The target is the ALP1-like protein from Aculeata.

Target sequence: MSNEFECMMSAQVYEERTHIPQLIGAIDGTHIPVLPPADGYKDFINRKGWPSIILQGVVDHTLRFKNINCRAPGSAHDAAVFKESNFFTYYKHLIPQKTVTLNNVEIPFMIMGDPAYPLLPWLLKGYTRCRRLTPEEESFNVYLNTGRVDIELAFGRLKARWRRILKRIDTHFTFAPQVVAACCILHNIHK

Starting minibinder sequence: MRQKLIAAAEDFFLEILESGVRSKSLKLRFYTKIVAILAPAFMKEPTEEQLEAALKKIRAAQKEWRKLAKAKLAEQAATGGGDDDDN

Predicted structure:
């Protein structure tokens, strides 16, 4: 992840956009198409019915990847991928533990996630639309999404590079994690 | 230098992918090598010296790949593809 100074810079940028203090980045998952194994292929079939592996990425306001995890087959759920990731397991070593005090509440640095992610002291997420949301809940989602757009933009740029490198050729599941890792690094070098 | 490195790495990835080599283990070995060469640039802005060193390493790995790939392709042609990694 980033050092304390970089996190403070990100938090300033995100506060201007979202009106939420201490946000330093966004986390999301995306599906990368693969050629699955003949035996055990069902683990790779995602909810949309095609074989994939899951890339979990964390970006900051510069659109640079700060953490990636690309191991889970496409049938896995985002919350499970997150809870099994090194990012979740080692977050105290990856995110500076500095807090700020607002209205007698200590607020840590936080990552933005979609509603599928668990709510944690350091992971803020939007409200699900499984029920009618209050105007306050709708407003919160709108502002949070102005920050979360960064992970969607980063994935979009990554996938454009992926198509350029692979020319629409589905990567065999054996290599796909390494090809994805290289694409993420090249994305960061470009930035 | 950074665009030169990016192009070299991308070209090498495509060369491996489009090679016709059927050995998945040999391909994985070299994809892993590319990642290892590039990895120092993931978290921190690379210096010009680091970019130059990485480019040299990419080109050296590409030369090694071509030697091993040529041998694998000759082996595949002689045996009709008997060295097929299907994982």
């Amino acid at each position: 992840m980033s050092n304390e100074f970089e996190c403070m810079m990100s938090a300033q940028v995100y506060e201007e956009r979202t009106h939420i203090p201490q946000l330093i980045g966004a986390i999301d998952g995306t599906h990368i198409p693969v050629l699955p194994p003949a035996d055990g292929y069902k683990d790779f079939i995602n909810r949309k019915g095609w074989p994939s592996i899951i890339l979990q990425g964390v970006v900051d306001h510069t659109l640079r990847f700060k953490n990636i995890n690309c191991r889970a087959p496409g049938s896995a759920h985002d919350a499970a991928v997150f809870k099994e990731s090194n990012f979740f397991t080692y977050y105290k070593h990856l995110i500076p533990q500095k807090t700020v005090t607002l209205n007698n509440v200590e607020i840590p640095f936080m990552i933005m996630g979609d509603p599928a992610y668990p709510l944690l002291p350091w992971l803020l997420k939007g409200y699900t639309r499984c029920r009618r949301l209050t105007p306050e809940e709708e407003s919160f989602n709108v502002y949070l999404n102005t920050g979360r757009v960064d992970i969607e933009l980063a994935f979009g740029r990554l996938k454009a590079r992926w198509r350029r490198i692979l020319k629409r050729i589905d990567t065999h599941f054996t290599f796909a994690p390494q090809v994805v890792a290289a694409c993420c690094i090249l994305h960061n070098i470009h930035k | 230098m950074r665009q030169k490195l990016i192009a070299a790495a991308e070209d090498f990835f495509l060369e491996i992918l489009e090679s016709g080599v059927r050995s998945k283990s040999l391909k994985l070995r070299f994809y892993t090598k590319i990642v290892a060469i590039l990895a120092p640039a993931f978290m921190k802005e690379p210096t010009e010296e680091q970019l130059e060193a990485a480019l040299k390493k990419i080109r050296a790995a590409q030369k090694e790949w071509r030697k091993l790939a040529k041998a694998k392709l000759a082996e595949q042609a002689a045996t009709g593809g008997g060295d097929d990694d299907d994982n």

All structures and effects described here come from computational prediction rather than measurement, and real binding may differ.

What is the verdict on F42L? The binder's F42, in helix 2, nestles among the target's F65, K66, N67, I68, I185 and N188, and its backbone hydrogen-bonds to N188.

Strongly detrimental, by prediction. The variant has no reliable placement on the target. Leucine is still hydrophobic, but probably cannot fill the space taken by the broad, flat ring. The starting design remains the parent, the best so far and the basis for the next round.

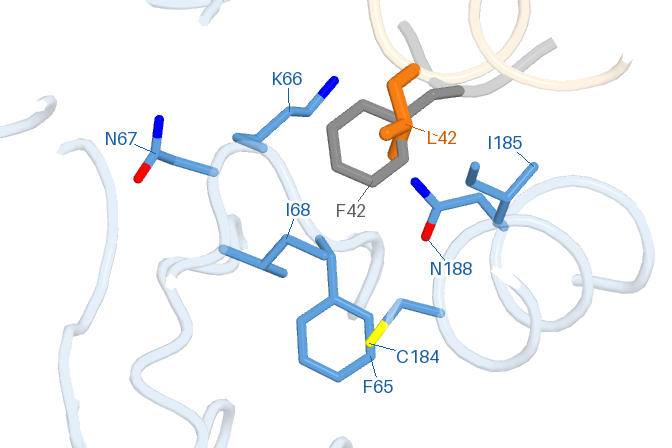
F42L near the target's F65, I68, I185 and N188, with the old side chain in gray, the new one in orange and target residues in blue. In every panel, a dashed line is a polar contact in that particular model; the description keeps to bonds found in a majority of the models.

How does E49A alter the interaction? The binder's E49 lies in helix 3 and has no lasting contact with the target.

It leaves the predicted interaction essentially unaltered. Alanine makes no steady contact either, so this position seems to lie outside the interface. The mutation is not kept.

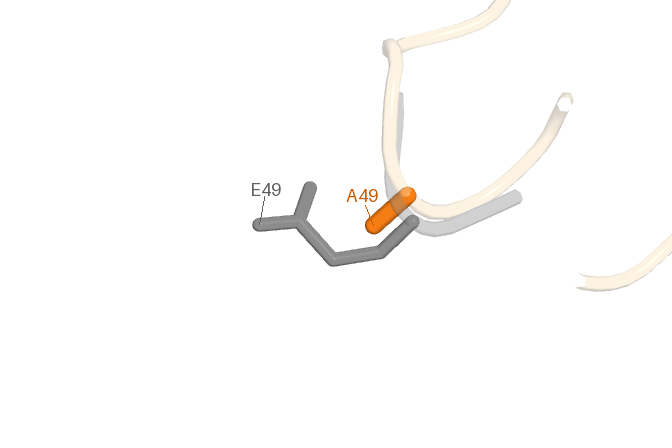
E49A, with no target residue near enough to be drawn.

Does E45M reduce affinity? The binder's E45, in the loop after helix 2, only grazes the target's R64 and K191.

Yes, predicted affinity falls sharply, and the binder's position becomes uncertain. Such light contacts hardly explain so large an effect, though methionine does remove a negative charge that may complement those basic residues. The parent stands.

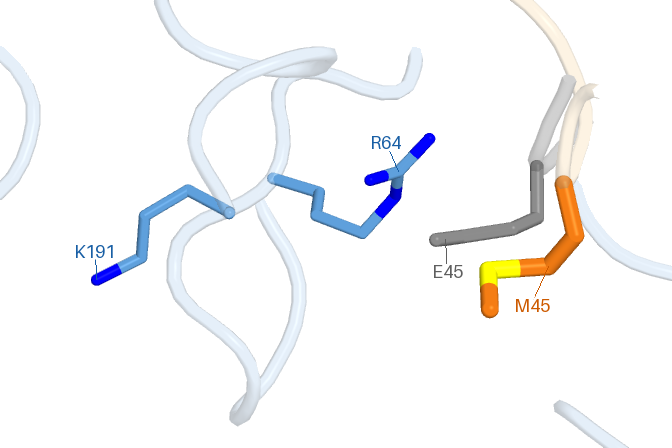
E45M, overlaid on the parent's pose, beside the target's R64 and K191.

Which way does affinity move with L28E? The binder's L28, in helix 2, rests against the target's F175.

It is expected to stay about where it is. Glutamate still touches F175 and adds a hydrogen bond to the target's Q178, which may offset the loss of a more hydrophobic side chain. The parent keeps L28.

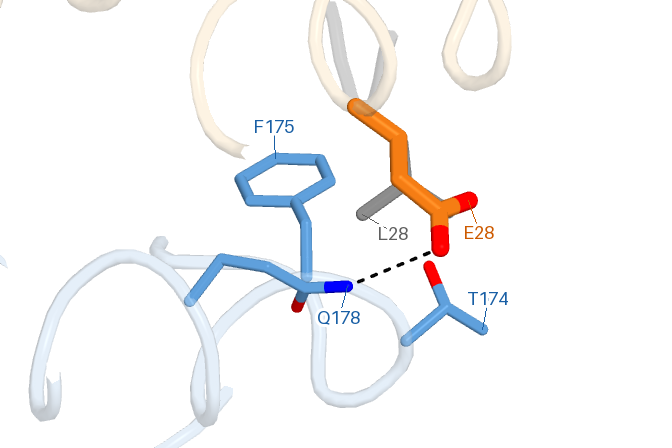
L28E with the target's T174, F175 and Q178.

Is L17V worth pursuing for binding? The binder's L17, in helix 1, meets the target's L166 and I169.

Not for binding, which is predicted to be about the same. The shorter valine holds on to I169 but no longer reaches L166, suggesting that the L166 contact is dispensable. The mutation is set aside.

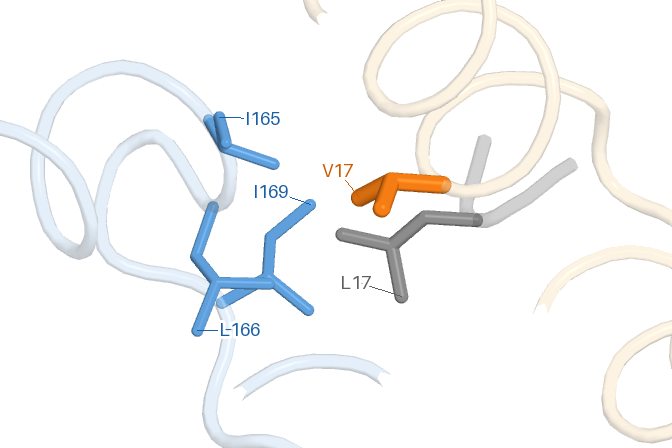
L17V with the target's I165, L166 and I169.

Does E10D make the binder stickier? The binder's E10, in helix 1, forms a salt bridge with the target's R161 and leans on I165.

No, it is predicted to be far less sticky, with no dependable bound arrangement. Aspartate keeps the charge but is one carbon shorter, so reach probably matters for pairing with R161. Aspartate is also less at home in a helix. E10 stays.

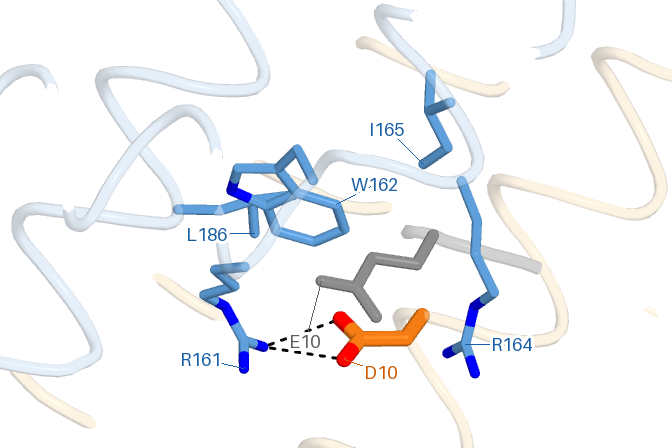
E10D near the target's R161, W162 and I165.

What is the verdict on L17F? This round returns to the binder's leucine that touches the target's L166 and I169.

Strongly detrimental in the model, which cannot place the variant with confidence. Since valine is tolerated here, the likely trouble is a rigid ring too bulky for the available space. The parent is unchanged.

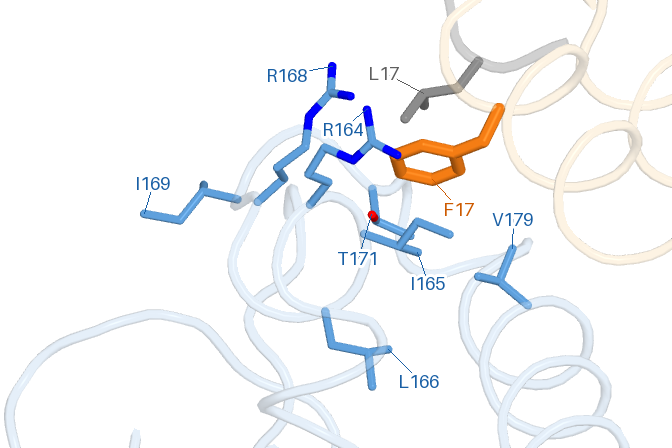
L17F among target residues including I165, L166, I169 and V179.

How does Y31E alter the interaction? The binder's Y31, in helix 2, lies against the target's F175 and V179.

The predicted interaction is greatly diminished, and no convincing complex emerges. Glutamate removes the aromatic ring and would put a charge against a greasy patch, where giving up its surrounding water is probably costly. The mutation is dropped.

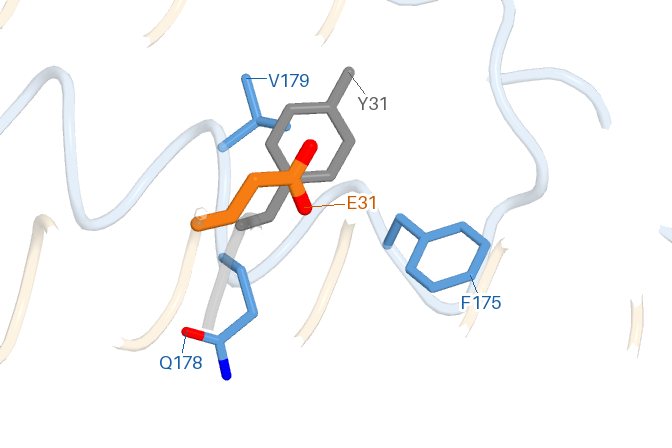
Y31E with the target's F175, Q178 and V179.

Does A41V reduce affinity? The binder's A41, late in helix 2, touches the target's I189.

Yes, by a wide margin in the prediction, and the docking becomes unreliable. Valine branches at its first side-chain carbon, right beside the backbone, which may crowd this close contact or strain the helix. The parent retains alanine.

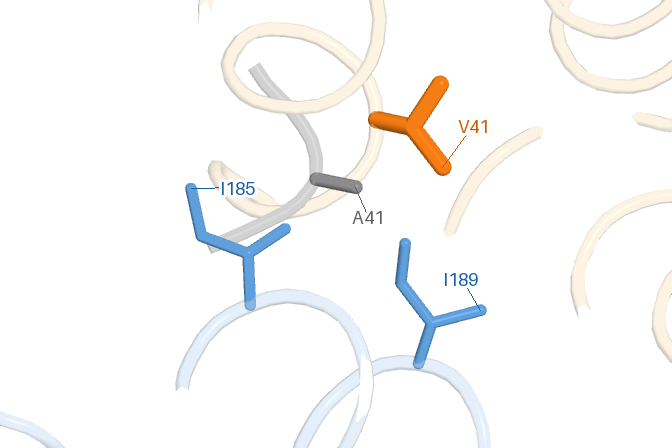
A41V beside the target's I185 and I189.

Which way does affinity move with I6F? The binder's I6, in helix 1, sits against the target's I189 and H190.

Steeply downward, as computed. The variant finds no trustworthy position on the target, perhaps because the larger ring cannot fit where isoleucine does and pushes the helix away. I6 is retained.

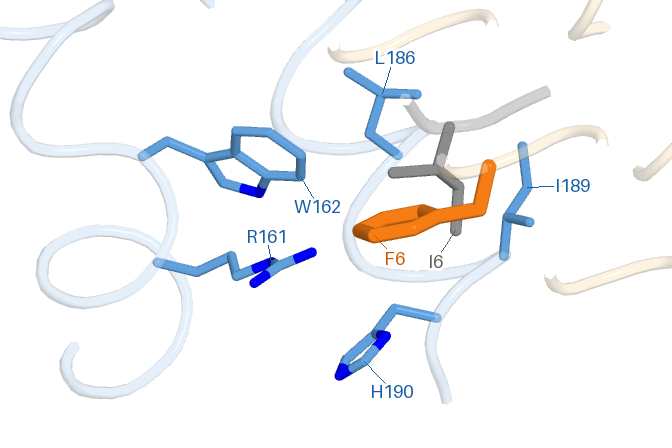
I6F near the target's W162, L186, I189 and H190.

Is V35T worth pursuing for binding? The binder's V35, in helix 2, fits against the target's Q178, A181 and A182.

No, it is predicted to bind worse. Threonine trades that packing for a hydrogen bond to the backbone of Q178. Elsewhere, the binder's L14 picks up the target's R164, and the binder's L17 shifts from the target's L166 to I165. Threonine and valine have similar shapes, so the likely cost is a polar hydroxyl in a spot that suits a methyl group. The parent stands.

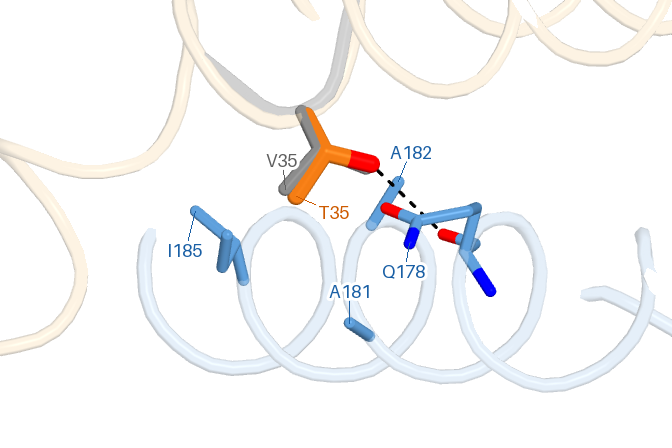
V35T with the target's Q178, A181, A182 and I185.

Does F42I make the binder stickier? The binder's F42 again occupies the site formed by the target's F65 through I68, I185 and N188.

No, it is expected to be far less sticky, and how it would sit on the target is unclear. Isoleucine fares as leucine does, which suggests that this site needs the size or flatness of the ring as well as its hydrophobicity. F42 stays.

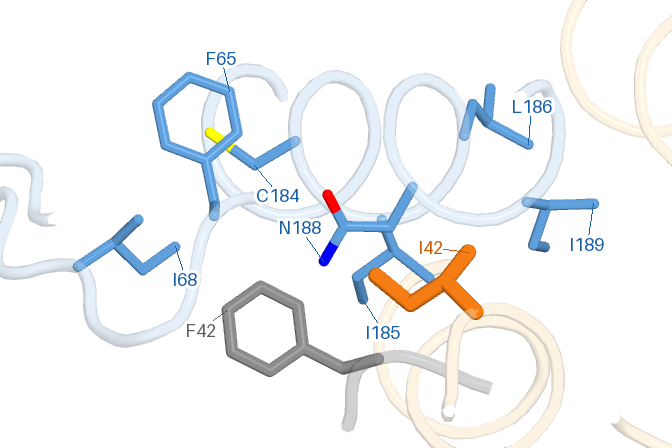
F42I, overlaid on the parent's pose, near the target's F65, I68, I185 and N188.

What is the verdict on L38I? The binder's L38, in helix 2, presses against the target's I185 and L186.

Strongly detrimental, according to the prediction, with no well-defined binding mode. The two side chains are the same size, so shape is the probable cause: isoleucine branches nearer the backbone and may fit these neighbors poorly. The mutation is not kept.

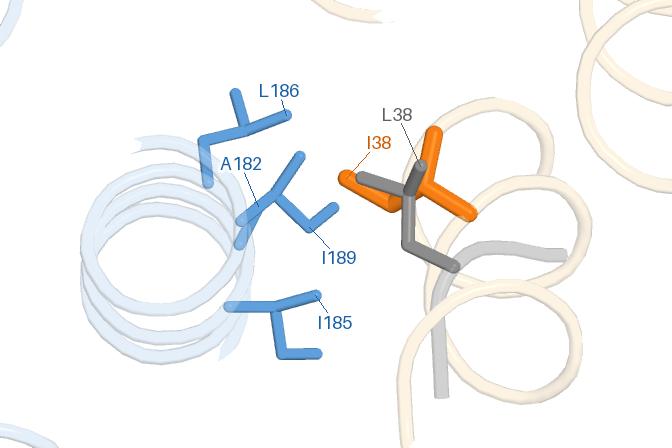
L38I with the target's A182, I185, L186 and I189.

How does Y31F alter the interaction? The binder's Y31 has its ring against the target's F175 and V179.

The predicted interaction is enhanced. Phenylalanine touches the same residues, so new contacts do not explain the gain. Together with the glutamate result, it suggests that this patch prefers a wholly nonpolar ring, with no hydroxyl to bury. The Y31F variant becomes the parent.

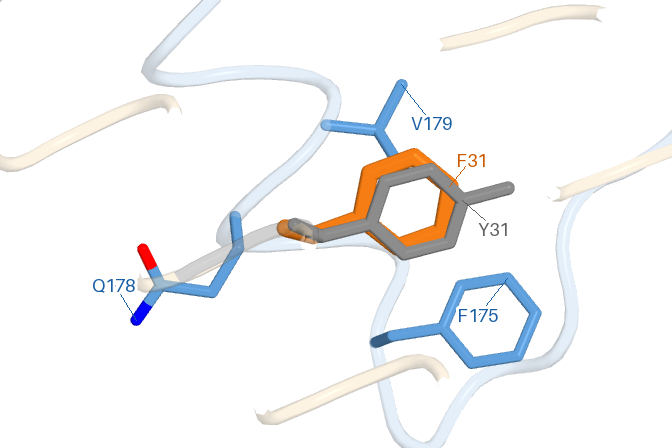
Y31F with the target's F175, Q178 and V179.

Does F13L reduce affinity? In the new parent, the binder's F13, in helix 1, contacts the target's A182 and C183.

No, it raises the predicted affinity. Leucine keeps A182 and gives up C183, so the benefit does not come from touching more of the target. A smaller, more flexible side chain may let the helices settle together more comfortably. The parent now carries Y31F/F13L.

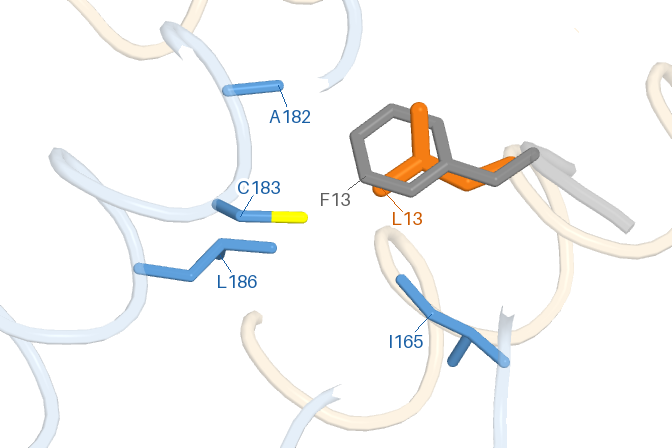
F13L with the target's I165, A182, C183 and L186.

Which way does affinity move with T32D? The binder's T32, in helix 2, just brushes the target's Q178.

Hardly anywhere, in the model. Aspartate hydrogen-bonds to Q178, the binder's L28 also reaches that residue, and the binder's E18 gains a salt bridge with the target's R168. The new polar contacts may be worth little more than the contacts with water they replace. T32D is not carried forward.

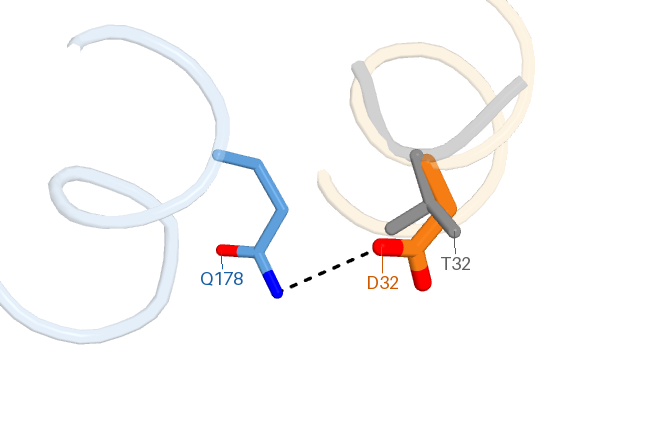
T32D beside the target's Q178.

Is A41H worth pursuing for binding? The binder's A41 sits against the target's I189.

Not for binding, where little change is expected. Histidine keeps the I189 contact. The binder's M43 gains a contact with the target's K66, while the binder's E45 loses the salt bridge it makes with the target's R64 in this parent. Histidine is larger than valine, so the earlier loss with A41V probably reflects branching near the backbone more than size, although the parents differ. Alanine stays.

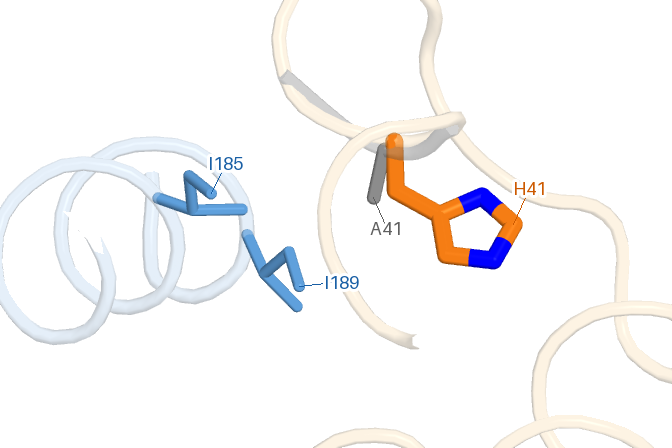
A41H beside the target's I185 and I189.

Does L5Y make the binder stickier? The binder's L5, in helix 1, makes only glancing contact with the target's I189.

No, it is predicted to be about equally sticky. Tyrosine settles against I189, and the binder's L38 gains a contact with the target's A182. Position 5 may be too peripheral for extra packing to count for much. The mutation is left out.

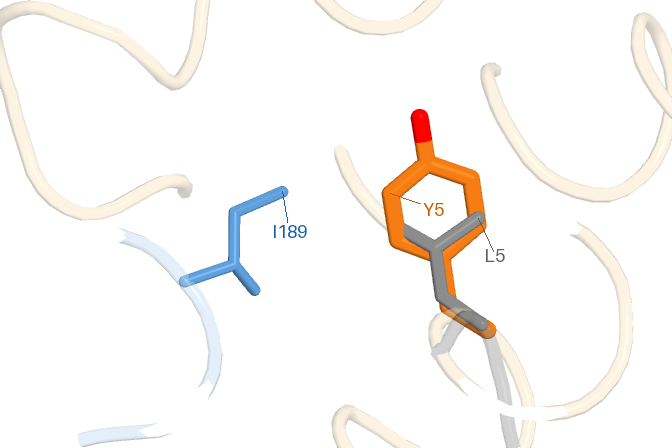
L5Y beside the target's I189.

The best design overall is Y31F/F13L, which has a confidently modelled interface and is predicted to bind far better than the starting design.

Final sequence: MRQKLIAAAEDFLLEILESGVRSKSLKLRFFTKIVAILAPAFMKEPTEEQLEAALKKIRAAQKEWRKLAKAKLAEQAATGGGDDDDN

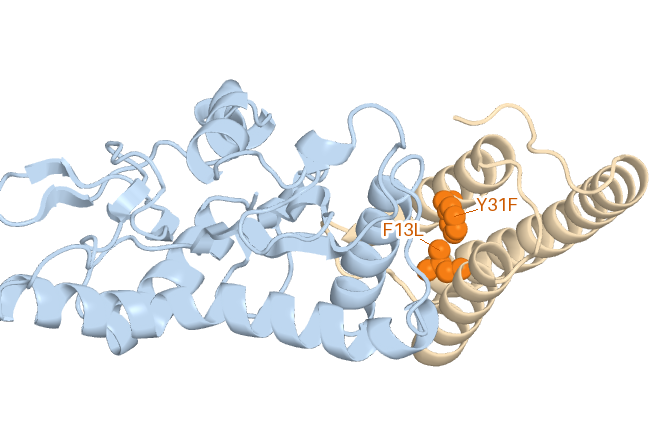
The whole final complex, with the target in pale blue, the binder in pale orange and the side chains that differ from the start as orange spheres.

For this target, the predictions favor two binder helices presenting closely fitted nonpolar side chains. On helix 2, they favor phenylalanine at 42 for the site around the target's F65, I68 and I185, leucine at 38 against I185 and L186, valine at 35 against A181 and A182, and phenylalanine at 31 against F175 and V179. On helix 1, they favor isoleucine at 6 by the target's I189 and H190, leucine at 13 against A182, and leucine or valine at 17 against I169. They also favor keeping glutamate at binder positions 10 and 45, which pair with the target's R161 and R64.

The predictions argue against phenylalanine at binder positions 6, 13 and 17, polar groups at 31 and 35, and branching next to the backbone at 38 and 41. They likewise disfavor leucine or isoleucine at 42, a shorter acid at 10 and methionine at 45. Binder positions 5, 28, 32 and 49 tolerate the changes tried, as does 41 with histidine, but none of these brings a clear gain. Here, matching shape and polarity appears to matter more than adding contacts.